Student: The target is a four helix bundle protein from Bacillaceae.

Target sequence: MYKDFRELNVSQRIRAYDKGIYGISITFPKFEERELGSQLRRASSSVYLNLAEGNGQGYEKKEITHLSTCLGSLAEVKACLDLALDRSYIDQETHKSFDKEATEFIKILYKLKSNLESKS

Starting minibinder: MSDEEEKEAKLEAYFDEFMDPFTSLYLEAKREGDPEKLEELLRFFDEFLGAYSAKDVERARELLEEFIRLFA

Co-folded model of the target and the binder:
Amino acid sequence: MYKDFRELNVSQRIRAYDKGIYGISITFPKFEERELGSQLRRASSSVYLNLAEGNGQGYEKKEITHLSTCLGSLAEVKACLDLALDRSYIDQETHKSFDKEATEFIKILYKLKSNLESKS
Amino acid sequence: MSDEEEKEAKLEAYFDEFMDPFTSLYLEAKREGDPEKLEELLRFFDEFLGAYSAKDVERARELLEEFIRLFA
């Protein structure tokens, strides 16, 4: 049992990732501030916040549910990044870097979720 | 290329082929506020990720083909 989810390597990486997402989202055109930029930021922060909430509840079923939400939020991040690339708000190198990291998080968090499911 | 490397390459290709339409459909369902579709997509996502994580190339292919049939 973790004493603090902040000690997880993946948690620290997701926190850094969210900071990066925030940084690229504020460079979008101003009209996207409440549109694509807002959606991307909310999806990204949802990953970290759901990881934190699942860990803090002490129920494996609740943690599994929050991890499922994290996986969906990461898919939403990837879709928002695709749109940002299509609209030329980010270049191909930036898209590749952030998309690859999101994929890595999906694989890590699925394994965590799967391990919890096998215990119950 | 060895058989192991070929199987791993196929598995990664199926993963990429699944993720592209999946992320588009998931975002669309989020924007439409369709919780039943979101739940259905997440269940399919979980099954696909399970096959991928187990390195089950044939199951991953079957799930990808079924996903395309049902949602694309």

Tutor: All structures and binding changes here are computed predictions, not measurements.

Student: Following the binder edits aspartate 46 to tyrosine and leucine 49 to alanine, how does predicted binding compare with the start?

Tutor: It is far worse, with no reliable placement. On the binder's second helix, Asp46 forms a salt bridge with target Lys113, and Leu49 rests against target Ile106 and Tyr110. Losing either the charge or the nonpolar bulk could be responsible. The start remains the current lead.

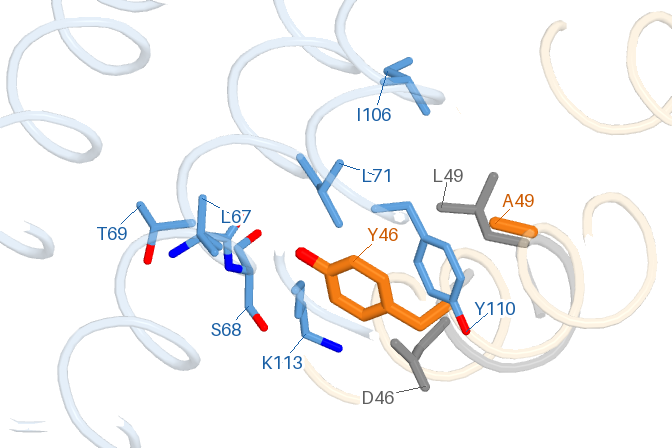
Aspartate 46 to tyrosine and leucine 49 to alanine near target Ile106, Tyr110 and Lys113, with old side chains gray, new ones orange and target residues blue. Only one of the repeated predictions is pictured each time, with dashes for its possible hydrogen bonds; the discussion ignores those that don't recur across predictions.

Student: Is aspartate 20 to glutamate, with phenylalanine 22 to tryptophan and leucine 49 to aspartate, a predicted improvement or regression?

Tutor: A regression, and the binder sits differently. Trp22, on the first helix, meets target Leu112 instead of Ala75, Glu20 pairs with target Lys119, and Asp49 touches target Ile108. A charge probably suits Leu49's original nonpolar patch poorly.

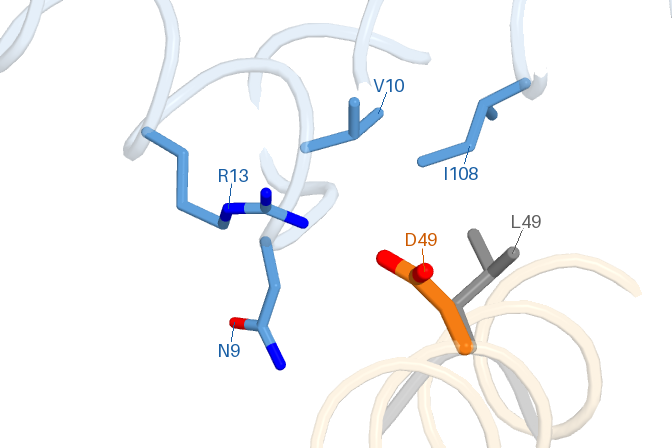
Leucine 49 to aspartate beside target Arg13 and Ile108.

Student: Is modelled binding worse or better with glutamate 8 to glutamine and aspartate 16 to glutamine?

Tutor: Neither; it is about the same. These positions make no lasting target contact before or after, so their charges seem dispensable. The current lead stays.

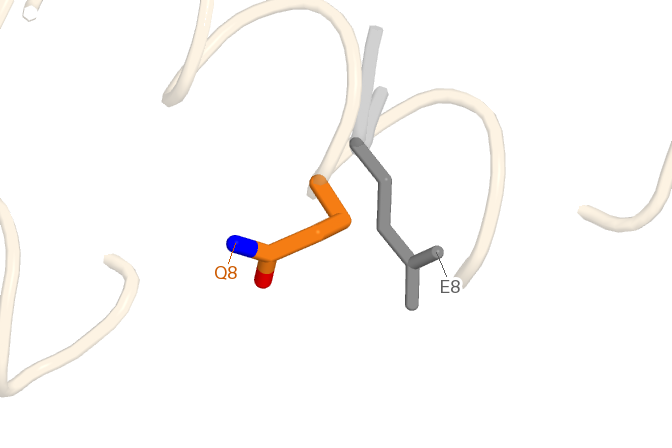
Glutamate 8 to glutamine, with no target residue close enough to draw.

Student: Were the binder to carry aspartate 20 to leucine and leucine 49 to glutamine, how would it fare?

Tutor: Likely far worse, with its position uncertain. Leu20 removes a like charge near target Asp82, which sounds helpful, but Gln49 offers a polar amide to target Ile106 and Tyr110. Leu49 is a common suspect, though it never changes alone.

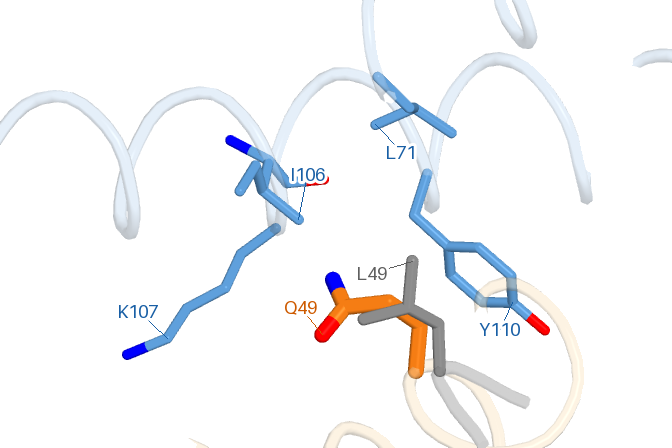
Leucine 49 to glutamine near target Ile106 and Tyr110.

Student: If lysine 30 to glutamate and glycine 50 to aspartate were the only differences, would predicted binding stay the same?

Tutor: No, it would fall sharply, leaving no dependable arrangement. Binder Lys30 pairs with target Glu76, which a glutamate should repel. Gly50 just grazes target Tyr110, where aspartate might add crowding.

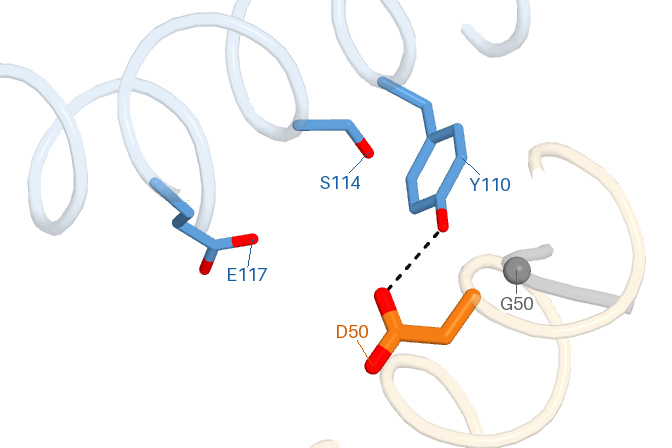
Glycine 50 to aspartate near target Tyr110, Ser114 and Glu117.

Student: Do phenylalanine 15 to asparagine and aspartate 20 to tyrosine make the modelled association less stable?

Tutor: Yes, much less, and the binder has no clear placement. Its Phe15 lies against target Thr103 and Lys107, and a small polar asparagine probably covers them poorly. Tyr20's bulk near target Asp82 could also matter.

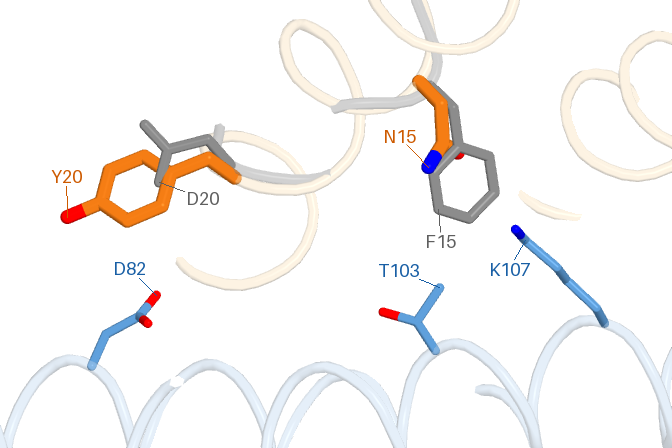
Phenylalanine 15 to asparagine and aspartate 20 to tyrosine near target Asp82, Thr103 and Lys107.

Student: After threonine 23 to tryptophan, arginine 31 to asparagine and glycine 50 to isoleucine, how does predicted binding compare?

Tutor: It is far worse, and the binder relocates. Its Thr23 nestles against target Ala75, Lys78 and Ala79, probably too snugly for tryptophan, which instead meets target Leu116 and Lys119. Asn31 loses arginine's hydrogen bond to target Gln39, and Ile50 touches target Asn9.

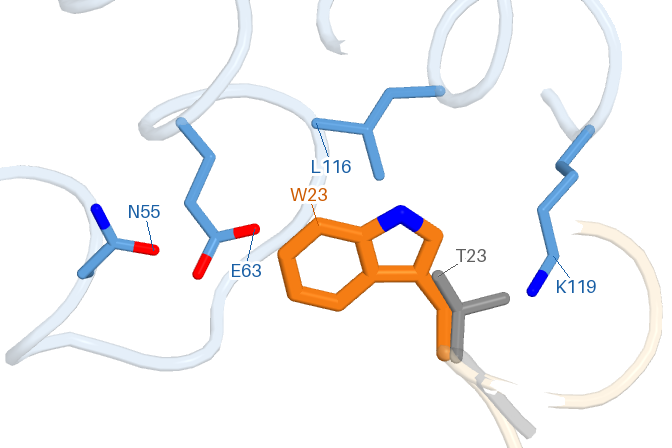
Threonine 23 to tryptophan beside target Leu116 and Lys119.

Student: Is lysine 30 to glycine with tyrosine 52 to glutamine an expected gain or loss?

Tutor: A large loss, with no trustworthy binding position. Glycine cannot pair with target Glu76 and tends to loosen helices. Glutamine lacks the ring of binder Tyr52, which both lies against target Lys107 and hydrogen-bonds to it.

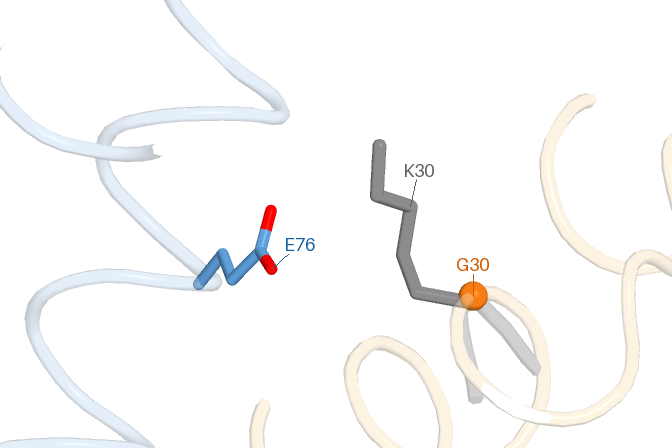
Lysine 30 to glycine near target Glu76.

Student: Is computed binding worse or better with glutamate 12 to glycine and phenylalanine 15 to alanine?

Tutor: Much worse, and the placement is unresolved. Both edits strip partners from target Lys107: Glu12's salt bridge and Phe15's ring. That lysine seems to want an opposite charge at its tip and cover along its stem.

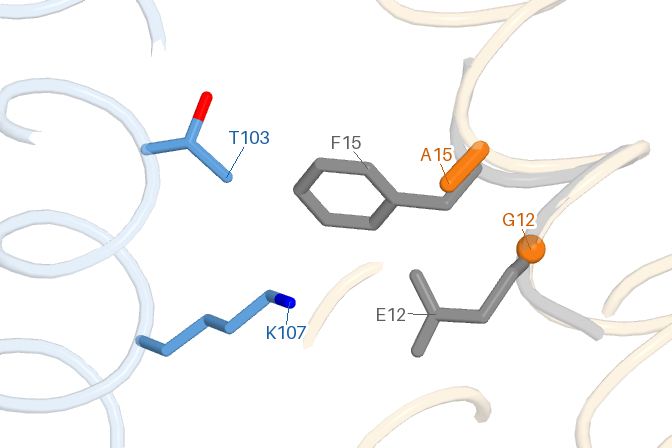
Glutamate 12 to glycine and phenylalanine 15 to alanine near target Thr103 and Lys107.

Student: How would the binder fare with phenylalanine 15 to tyrosine, aspartate 46 to tyrosine and glycine 50 to alanine?

Tutor: Likely far worse, without a convincing fit. Tyr46 again gives up the salt bridge to target Lys113, but the added hydroxyl at 15 or methyl at 50 could also interfere.

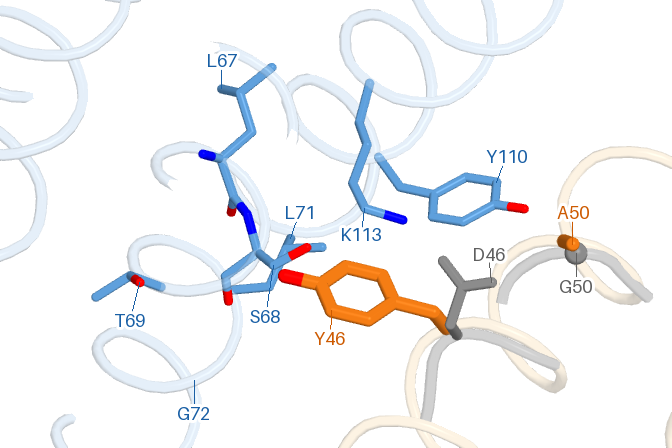
Aspartate 46 to tyrosine and glycine 50 to alanine near target Tyr110 and Lys113.

Student: With aspartate 3 to proline, methionine 19 to leucine and threonine 23 to serine, would predicted binding stay the same?

Tutor: No, it would increase, making this variant the current lead. Leu19 keeps methionine's contact with target Lys78 and adds Thr103 and Ile106. The smaller Ser23 retains target Ala75, while binder Leu27 gains target Gln39 and Cys80, so the first helix may seat better. Pro3 makes no lasting contact.

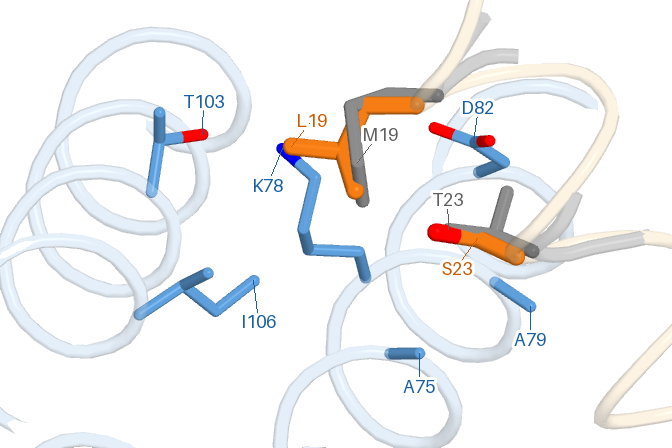
Methionine 19 to leucine and threonine 23 to serine near target Ala75, Lys78, Thr103 and Ile106.

Student: Do serine 24 to alanine and serine 53 to phenylalanine weaken the modelled association?

Tutor: No, they strengthen it, and both carry forward. Binder Ser53 touches only target Tyr110, whereas Phe53 also reaches Lys107 and Lys111, plausibly covering their hydrocarbon stems. Ala24, like serine, only brushes target Ala79. The gain comes despite binder Lys30 losing its salt bridge.

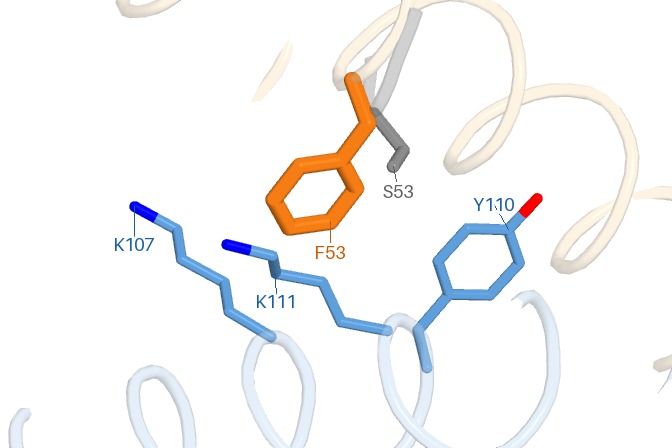
Serine 53 to phenylalanine beside target Lys107, Tyr110 and Lys111.

Student: Following alanine 13 to glutamate, glutamate 36 to alanine and isoleucine 68 to lysine, how does predicted binding compare with the current lead?

Tutor: It is comparable. These positions, one on each binder helix, have no persistent target contact in either form. The edits are not kept.

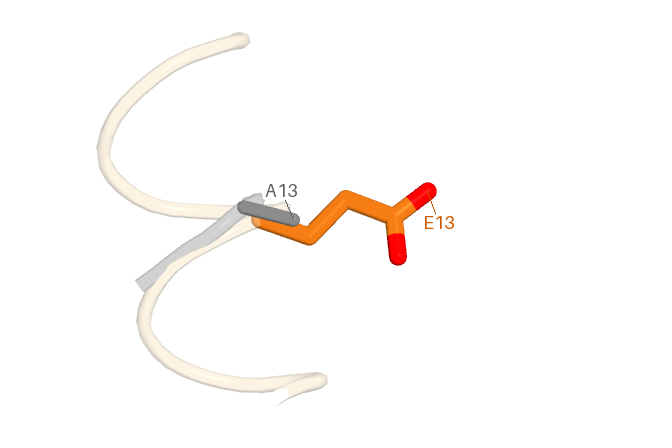
Alanine 13 to glutamate, with no target residue near enough to show.

Student: Is phenylalanine 15 to isoleucine with tyrosine 52 to phenylalanine a predicted improvement or regression?

Tutor: A large regression, with the binder repositioned. Both residues leave target Lys107, Ile15 for target Lys111 and Phe52 for target Ile108. Phenylalanine lacks tyrosine's hydrogen-bonding hydroxyl, and isoleucine's branching near the backbone may fit awkwardly.

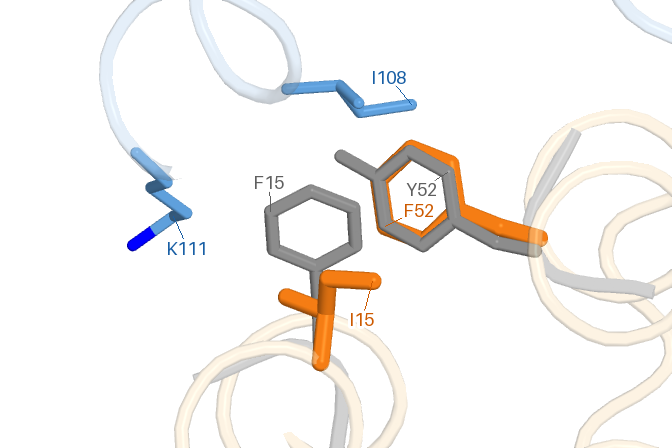
Phenylalanine 15 to isoleucine and tyrosine 52 to phenylalanine beside target Ile108 and Lys111.

Student: Is modelled binding worse or better with phenylalanine 15 to leucine, aspartate 20 to lysine and leucine 42 to methionine?

Tutor: Better, so this becomes the current lead. Lys20 turns a like-charge encounter with target Asp82 into a salt bridge, a plausible source of the gain. Leu15 only skims target Thr103 and Lys107, so a ring there is not essential. Met42 lightly touches target Leu71 as well as Ser68 and Gly72. Binder Lys30 regains its bridge to target Glu76, though binder Leu49 loses target Ile106.

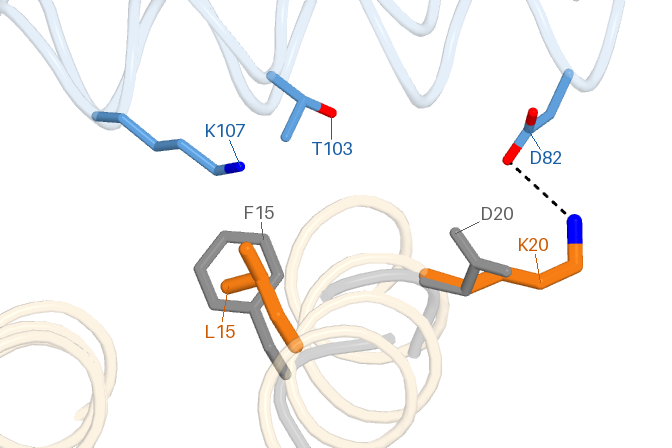
Phenylalanine 15 to leucine and aspartate 20 to lysine near target Asp82, Thr103 and Lys107.

Student: Were it to carry leucine 15 to glutamate, serine 23 to threonine and lysine 30 to isoleucine, how would it fare?

Tutor: Likely far worse. Glu15 pairs with target Lys107, but binder Glu12 loses that partner. Ile30 touches target Glu76 without balancing its charge. Thr23 trades target Ala75 and Ala79 for glancing contacts with Lys78 and Asp82, and binder Leu19 loses target Lys78 and Ile106. One new salt bridge apparently cannot repay those losses.

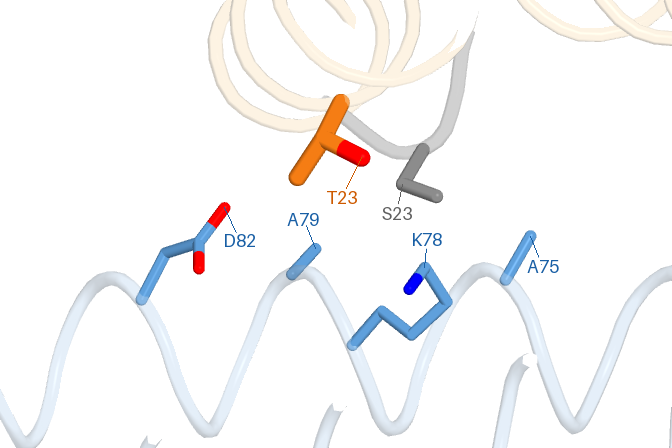
Serine 23 to threonine near target Ala75, Lys78, Ala79 and Asp82.

Student: With leucine 19 to tyrosine, leucine 27 to valine and phenylalanine 53 to lysine, would predicted binding stay the same?

Tutor: No, it would drop steeply, with no credible placement. Tyrosine may crowd Leu19's spot against target Lys78 and Ile106, valine may fall short of target Ala79, and Lys53 would put a positive charge beside target Lys107 and Lys111.

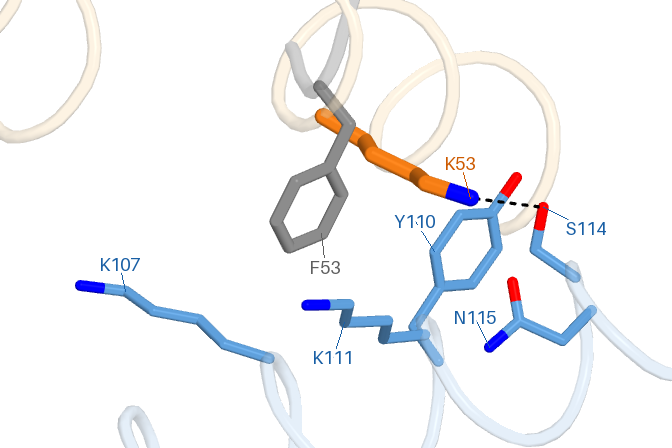
Phenylalanine 53 to lysine near target Lys107, Tyr110 and Lys111.

Student: Which design is best overall?

Tutor: The current lead, predicted to bind far better than the start, with a confidently modelled interface. It carries Pro3, Leu15, Leu19, Lys20, Ser23, Ala24, Met42 and Phe53.

Final sequence: MSPEEEKEAKLEAYLDEFLKPFSALYLEAKREGDPEKLEELMRFFDEFLGAYFAKDVERARELLEEFIRLFA

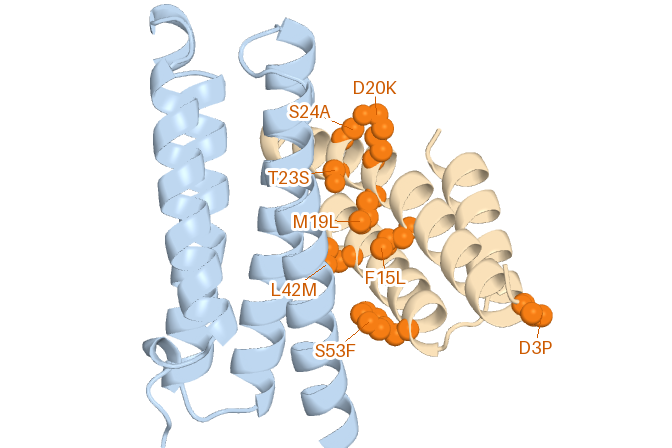
The whole final complex, with the target pale blue, the binder pale orange and side chains differing from the start as orange spheres.

Student: What does this target want from a binder?

Tutor: The predictions favor a nonpolar center flanked by matched charges, though grouped edits leave individual roles inferred. On the binder's first helix, that means Leu19 against target Lys78 and Ile106, with Phe22, a small Ser23, Tyr26 and Leu27 covering the target stretch from Gly72 to Ala79. On the second, Phe45 meets target Leu71 and Ile106, Leu49 and Gly50 meet target Tyr110, Tyr52 hydrogen-bonds to target Lys107, and Phe53 spans target Lys107, Tyr110 and Lys111.

Around these, binder Glu12, Lys20, Lys30 and Asp46 pair with target Lys107, Asp82, Glu76 and Lys113 respectively, and binder Arg31 hydrogen-bonds to target Gln39.

The predictions weigh against small or polar replacements at binder positions 15 and 49, bulky rings at 19 and 23, a side chain at 50, loss of Tyr52's hydroxyl, and like charges facing across the interface.